# Reshaping a nanobody against an ArsR-type domain

The surface our nanobody covers is a patch of helices, strands and loops on an HTH arsR-type domain-containing protein from unclassified Elusimicrobiota. Every structure and outcome we will see is a computed prediction, and none has been measured.

The target: MSDQRVNQMFRAFADETRLRILHLLTRGELCVCDIMRVIQASQPKVSRHLSYLKRAGLVTDRRDGRWRHYSLAQPKSDFQKRLIDCVGGCLDEAPTLKRDADKLVSINKVRCR

The starting nanobody: QVKLEESGGGLVQAGGSLRLSCAASGSTDNIYAMGWFRQAPGKEREFVADINGIDDDTYYADSVKGRFTIYRDNYKNTVYLQMNSLKPEDTAVYYCNALLGEDRKEYWGQGTQVTVSS

Modelled complex:
């Protein structure tokens, strides 16, 4: 992995909203509507961060009708894998990330149909 | 609240073209996608085309693929539907739709009539 790629990865994690999105996605694929509902940031902000994460190779998406569903991308390197594993396992004590996870559990996933 | 104003409908001969416009106003920051639906007399309203706010990805009904193009002007919160190679079966009232991401609310325009004569 190039030095430029390493820096890109760290920049991708160094934003509160992007970190929250990645943390939610460690629990599986989510409709963008559920991501927006949990994060409660403006739609342009959430969309911009999702586009950033996709360009960084950290998420993939699929379309289901008018709605997009996002999941974590398959890691391209051991470095990427370890960073994502840490988000899923190391950050449970962060208050905002814990609250996001709790809110996700309460949401009915069929709403995006 | 979001308000949608359509324009550009009218009468056109088969094979002709029209461009529909839909201007969004009000609380537009949370619009996830804008699109077009149509309803012919005696039929249910059907999907035509959609453009989302994430990356301007577009989606078309099979019946209009290759003939219709949806695009937008980010400065004006306006979405356009360029309709080429029009057929009599495209005759319908065309409705603009805005879909909000967080609460899944939909807003509808008043509709604009498109009539394609043989």
């Amino acid at each position: 992995m190039s030095d430029q790629r390493v820096n890109q990865m760290f920049r991708a994690f160094a934003d509160e909203t992007r970190l929250r999105i990645l943390h939610l996605l460690t629990r599986g694929e989510l409709c963008v509507c559920d991501i927006m509902r949990v994060i409660q940031a403006s739609q342009p902000k959430v969309s911009r961060h999702l586009s950033y994460l996709k360009r960084a190779g950290l998420v993939t998406d699929r379309r289901d009708g008018r709605w997009r569903h996002y999941s974590l991308a398959q890691p391209k390197s051991d470095f990427q894998k370890r960073l994502i594993d840490c988000v899923g396992g190391c950050l449970d004590e962060a208050p905002t990330l814990k609250r996001d996870a709790d809110k996700l559990v309460s949401i009915n996933k069929v709403r995006c149909r | 609240q979001v308000k949608l104003e359509e324009s550009g409908g009218g009468l056109v001969q088969a094979g002709g073209s029209l461009r529909l416009s839909c201007a969004a106003s009000g609380s537009t920051d949370n619009i996830y996608a804008m699109g077009w639906f149509r309803q012919a007399p005696g039929k249910e309203r059907e999907f035509v085309a959609d453009i989302n706010g994430i990356d301007d990805d577009t989606y078309y009904a099979d019946s209009v693929k290759g003939r219709f193009t949806i695009y937008r002007d980010n400065y004006k919160n306006t979405v356009y539907l360029q309709m080429n190679s029009l057929k009599p079966e495209d005759t319908a009232v065309y409705y603009c739709n805005a879909l909000l991401g967080e609460d899944r609310k939909e807003y509808w325009g008043q509709g604009t009539q498109v009539t394609v004569s043989s």

Numbering runs sequentially along each chain, rather than by an antibody scheme. Swaps are always in the binder, and each mutant is compared with the parent, our best design so far.

## 1. G101A + K105P

We begin in CDR3, where Gly101 grazes the target's Cys33, Met36 and Trp67, and Lys105 has no steady partner. What is modeled is G101A + K105P, and it appears to impair binding. Ala101 rests on target Met36, but the binder's Glu106 loses its salt bridge to target Arg66. Proline may constrain the loop awkwardly, though we cannot separate the swaps. The parent stays.

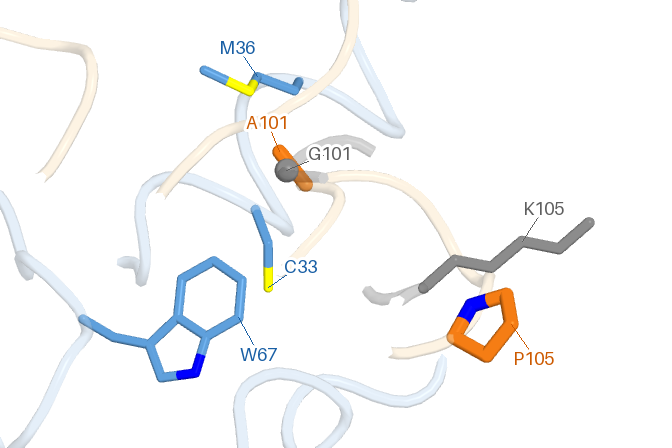
G101A + K105P beside target Cys33, Met36 and Trp67, with old side chains gray, new ones orange and target residues blue. Throughout, dashed lines are the polar contacts of just the one model drawn; only those that persist from model to model count as bonds in the text.

## 2. G53S + G101A

Now G101A comes with a swap at CDR2's Gly53, which brushes the target's Gln43 and Ser47. With both made, the binder is predicted to bind better. Ser53 hydrogen-bonds to target Gln43, and Ala101 packs against Cys33, Met36 and Trp67. Small side chains plausibly fill gaps that glycine leaves open. This mutant becomes the parent.

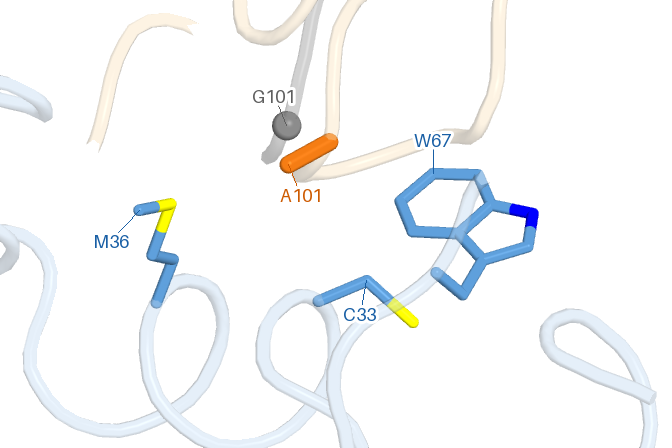
G101A with target Cys33, Met36 and Trp67.

## 3. L99K + A101K + R104S

All three CDR3 residues lean on the target's Trp67, with Leu99 also against Arg66 and Arg104 against Arg111 and Cys112. From what the model says, these swaps likely diminish binding greatly. No reliable pose emerges. Putting lysines into nonpolar contacts on an arginine-rich surface is a plausible cause, as is shortening Arg104.

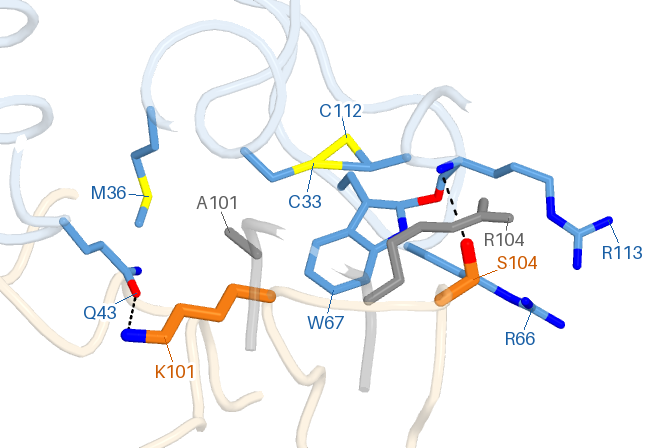
A101K + R104S near target Cys33, Met36, Arg66 and Trp67.

## 4. Y32N + I54T

Tyr32 in CDR1 lies against the target's Val32 and Trp67 and hydrogen-bonds to the backbone of Arg66 and Arg68. Ile54 in CDR2 rests on target Ser47 and Tyr70. Modeled together, the swaps appear to impair binding severely. The binder finds no convincing placement, perhaps because both replacements give up nonpolar surface.

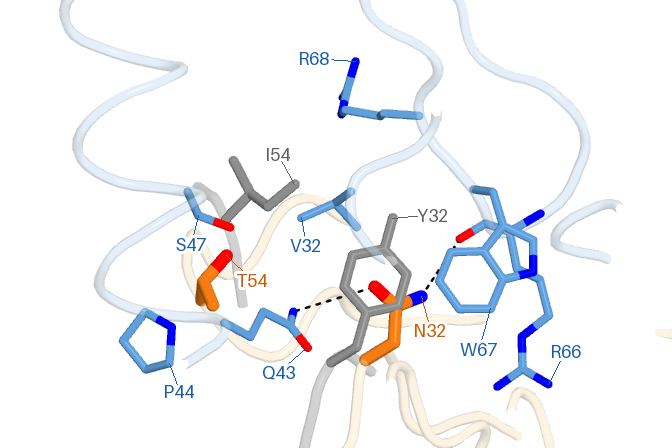
Y32N + I54T around target Val32, Ser47, Trp67 and Arg68.

## 5. N30Y + L100V + E102Q

CDR1's Asn30 hydrogen-bonds to the backbone of target Gln43. In CDR3, Leu100 skims target Trp67 and Glu102 lies against Arg37. If these swaps are made, we expect worse binding. Tyr30 and Gln102 only graze the target, and Val100 has no steady contact, so the cost may be several small losses added together.

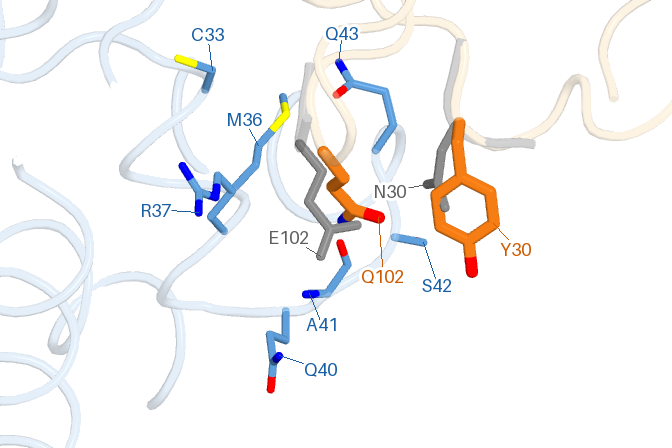
E102Q + N30Y near target Met36, Arg37 and Gln43.

## 6. L99I + D103W

Leu99 sits against the target's Arg66 and Trp67, while Asp103 has no regular partner. The model says this pair likely diminishes binding. Ile99 keeps both neighbors and Trp103 reaches target Arg37, but the binder's Ala101 leaves Trp67 and its Glu106 loses the salt bridge. Branching or bulk may be shifting CDR3.

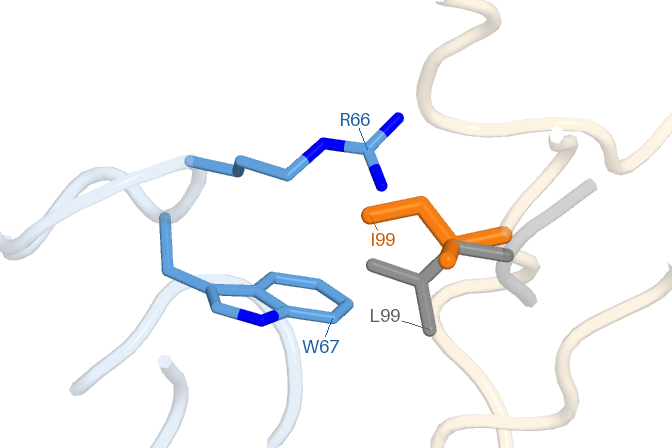
L99I beside target Arg66 and Trp67.

## 7. E102L

Here Glu102, which rests on the target's Arg37, changes alone. The modeled swap appears to leave binding about the same. Leu102 packs on target Met36 as well as Arg37, so nonpolar contact may compensate for the missing charge. We keep the parent.

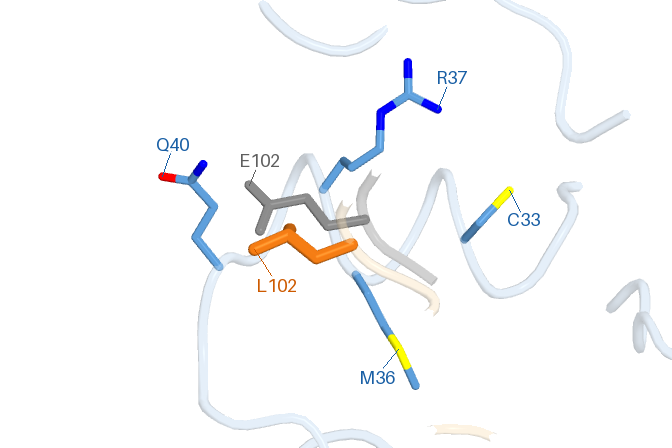
E102L with target Cys33, Met36, Arg37 and Gln40.

## 8. I54M

Ile54 touches the target's Ser47 and Tyr70. With methionine there, the binder is expected to bind about equally well. Met54 keeps only Ser47, and CDR1 loses hydrogen bonds to the backbone of target Gln43 and Arg66. Those contacts seem dispensable, but the swap is not carried forward.

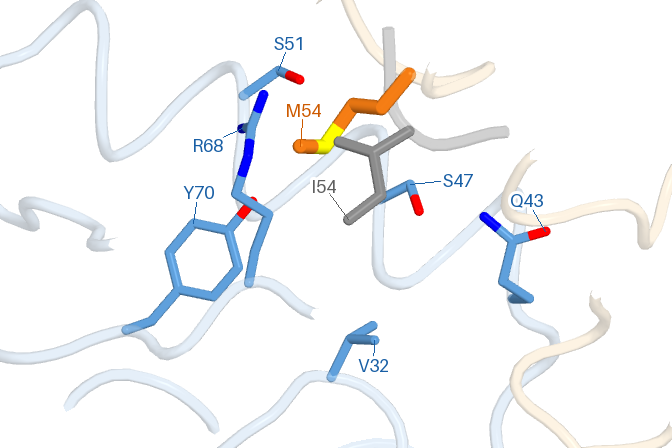
I54M near target Ser47, Ser51 and Tyr70.

## 9. D103F + R104W + E106D

Asp103 has no steady contact, Arg104 lies along the target's Trp67, Arg111 and Cys112, and Glu106 pairs with target Arg66. By the model's account, these swaps likely weaken binding sharply. There is no trustworthy pose to inspect. Adjacent aromatic rings may crowd the loop, though the shorter acid could also matter.

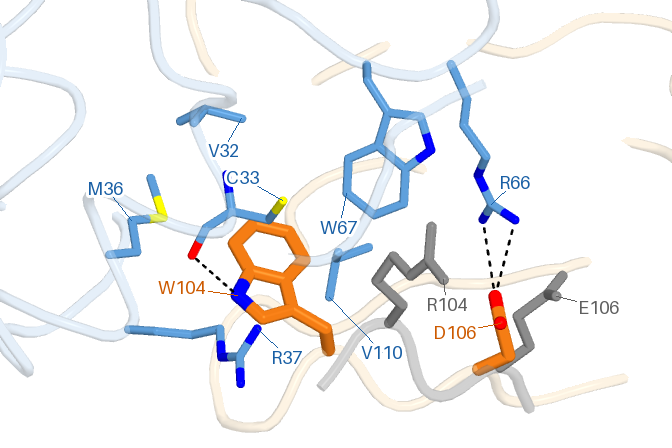
R104W + E106D near target Cys33, Arg37, Arg66 and Trp67.

## 10. Y32W + N97Y + A101G

Tyr32 and Ala101 both touch the target's Trp67, and CDR3's Asn97 hydrogen-bonds to target Arg66. In the model, this combination appears to impair binding badly. Again no dependable pose forms. Larger rings may not fit around Arg66 and Trp67, and glycine removes a packing methyl group.

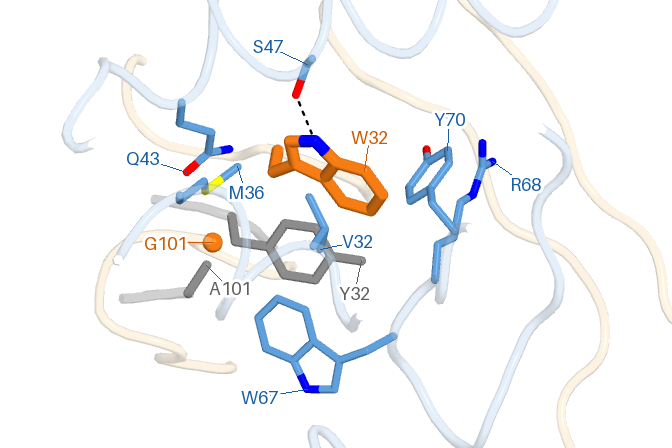
Y32W + A101G around target Val32, Met36 and Trp67.

## 11. Y59L

Tyr59 in CDR2 rests on Arg63, in a target strand. If leucine replaces it, predicted binding is about the same. Leu59 packs on target Arg63 and Arg66, suggesting that a ring is not essential here. The parent stands.

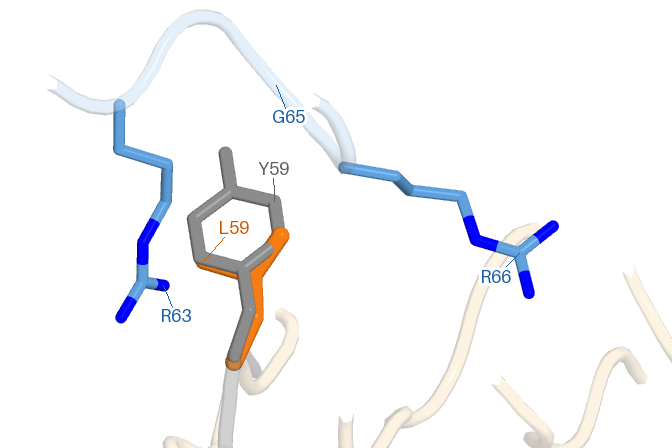
Y59L with target Arg63, Gly65 and Arg66.

## 12. M34V + I54V + D103T

CDR1's Met34 brushes the target's Arg66, Ile54 touches Ser47 and Tyr70, and Asp103 remains unpartnered. The model says this trio likely enhances binding. Val54 adds target Leu50 and Ser51 to its neighbors, and the binder's Asp55 and Asp57 form salt bridges with target Arg55 and Lys54, respectively. Val34 and Thr103 still contribute little direct contact. The smaller valine may let CDR2 settle against the helix, but the credit is shared. All three swaps enter the parent.

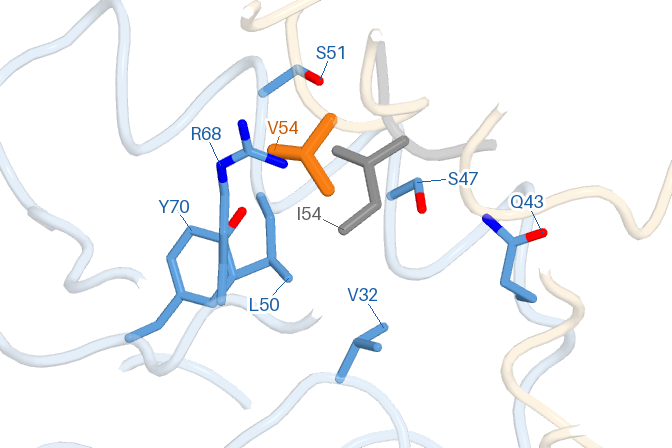
I54V among target Ser47, Leu50, Ser51 and Tyr70.

## 13. E106Q

Glu106 makes a salt bridge with the target's Arg66. What is modeled is its neutral counterpart, and it appears to enhance binding. Gln106 hardly reaches Arg66, while the binder's Asp50 regains packing there, Asp55 hydrogen-bonds through its side chain to target Ser51, and Glu102 packs on Arg37. Perhaps Asp50 already supplies enough negative charge near Arg66, though the contacts do not settle it. This is our new parent.

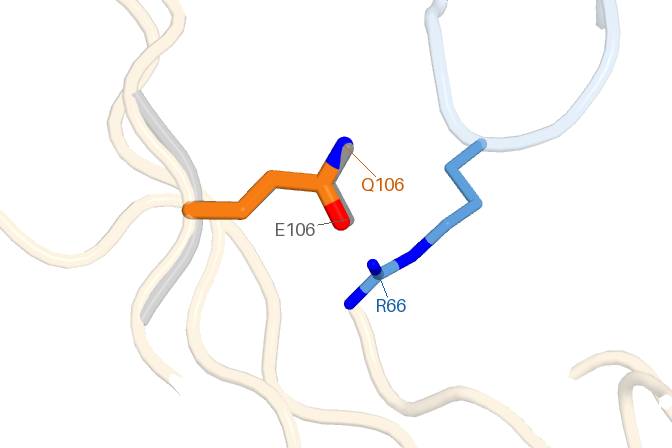
E106Q beside target Arg66, with the old binder laid onto the new pose.

## 14. D57Q + L99M + R104K

CDR2's Asp57 forms a salt bridge with the target's Arg68, Leu99 packs on Arg66 and Trp67, and Arg104 on Cys33 and Trp67. With these swaps, we expect much worse binding. Met99 and Lys104 keep those partners, while Gln57 trades the salt bridge for packing on Arg68 and a hydrogen bond to target Asp61. The lost charge is a suspect, but it is not tested alone.

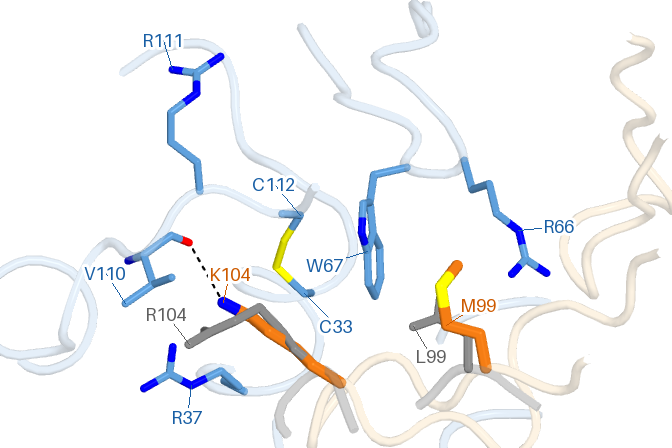
R104K + L99M near target Cys33, Arg66, Trp67 and Val110.

## 15. A33S + V34I

Ala33 and Val34 in CDR1 both just skim the target's Arg66. According to the model, this pair likely has little effect on binding. Ser33 gains a hydrogen bond to Arg66, and Ile34 stays peripheral. The new bond may only repay the cost of shedding water. Neither swap is kept.

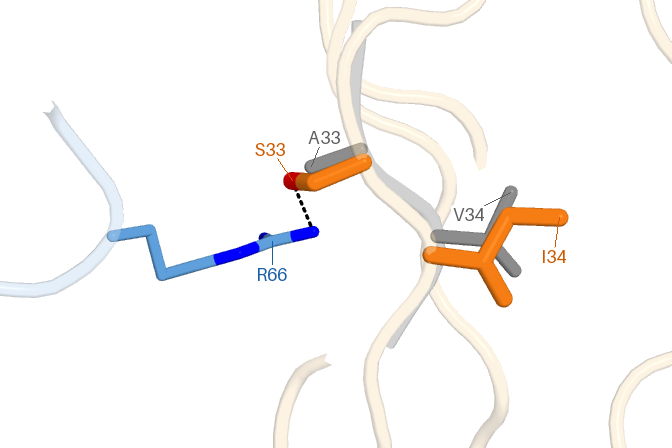
A33S + V34I beside target Arg66.

## 16. S53G

In the current parent, Ser53 hydrogen-bonds to the target's Ser47. Modeled alone, the return to glycine appears to impair binding greatly. That bond disappears, and the binder's Asp55 loses its hold on target Ser51. We can infer that serine helps seat CDR2 on the helix, through its hydroxyl or by limiting backbone freedom.

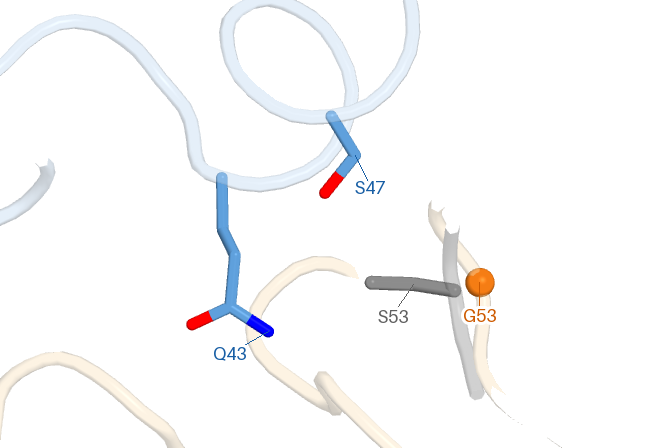
S53G with target Gln43 and Ser47.

## 17. S53G + V54I

Next, Ser53 reverts together with Val54, which packs on the target's Ser47, Leu50 and Ser51. If both are changed, the binder is predicted to bind far worse. Ile54 rests on target Ser47 and Tyr70, and the binder's Asp55 leaves Ser51 and pairs with Arg68, much as at the start. S53G alone carries a large predicted cost, so isoleucine's share is unclear.

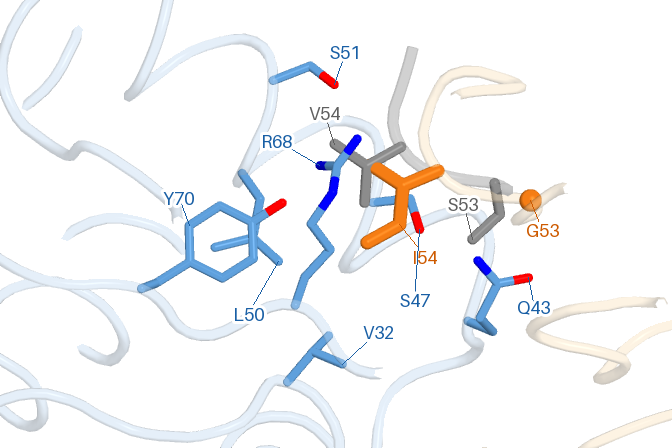
V54I + S53G around target Ser47, Leu50, Ser51 and Tyr70.

## 18. G35S + N52T

Gly35 in CDR1 grazes the target's Arg66, and Asn52 in CDR2 grazes Arg66 and Arg68. The model says these swaps likely diminish binding a great deal. Ser35 hydrogen-bonds to Arg66 and Thr52 packs on Arg68, but the binder's Asp50 abandons Arg66 for Arg68, and its Tyr32 loses the bond to Arg68's backbone. The new contacts seem to displace more valuable ones.

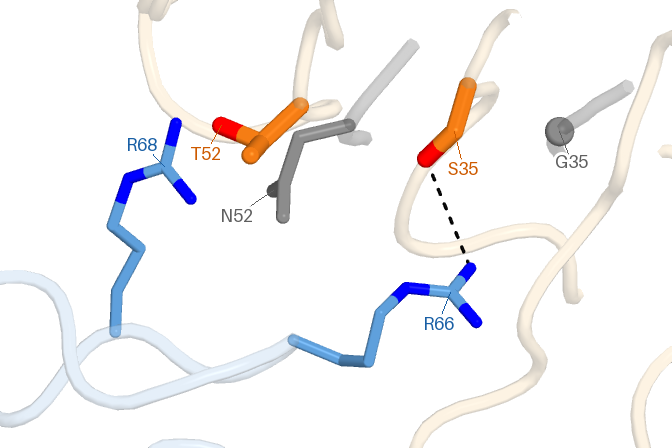
N52T + G35S beside target Arg66 and Arg68.

## 19. E102L

Glu102 now packs on the target's Met36 and Arg37 and hydrogen-bonds to Gln40. Modeled in this parent, leucine appears to leave binding essentially unaffected. It keeps the packing and drops the hydrogen bond, suggesting that the side chain's carbons matter more than its polar tip. The parent stays.

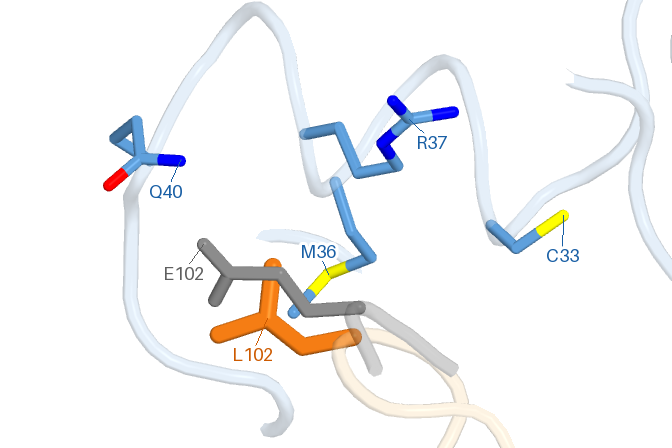
E102L against target Met36, Arg37 and Gln40.

## What this target asks of a binder

Our best design is mutant 13, carrying M34V + G53S + I54V + G101A + D103T + E106Q. It has a confidently modeled interface and is predicted to bind far better than the start.

Its sequence: QVKLEESGGGLVQAGGSLRLSCAASGSTDNIYAVGWFRQAPGKEREFVADINSVDDDTYYADSVKGRFTIYRDNYKNTVYLQMNSLKPEDTAVYYCNALLAETRKQYWGQGTQVTVSS

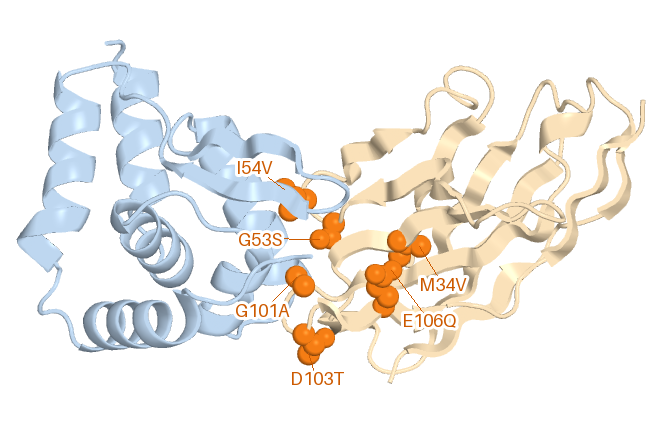
The final complex, with the target pale blue, the binder pale orange and side chains that differ from the start as orange spheres.

The predictions favor a binder that surrounds the target's Arg66 and Trp67. The binder's Asp50 supplies a countercharge to Arg66, Asn97 a hydrogen bond and framework Phe37 packing, while Tyr32, Leu99 and Arg104 cover Trp67. The acid of binder Asp57 meets target Arg68. Mutants altering positions 32, 57, 97, 99 or 104 all fare worse in the model, though each carries more than one swap.

Along the target helix from Ser47 to Ser51, the predictions favor serine at binder position 53, the clearest single requirement, followed by a nonpolar residue such as Val54 and a hydrogen-bonding Asp55. Against target Met36, they favor a small Ala101. Binder positions 59 and 102 tolerate leucine, and position 106 prefers neutral glutamine to glutamate.

What the predictions discourage is glycine at 53 and, less certainly, lysines or bulky rings in CDR3. Above all, they warn against adding a contact that pulls the binder's established partners away from Arg66 or the helix.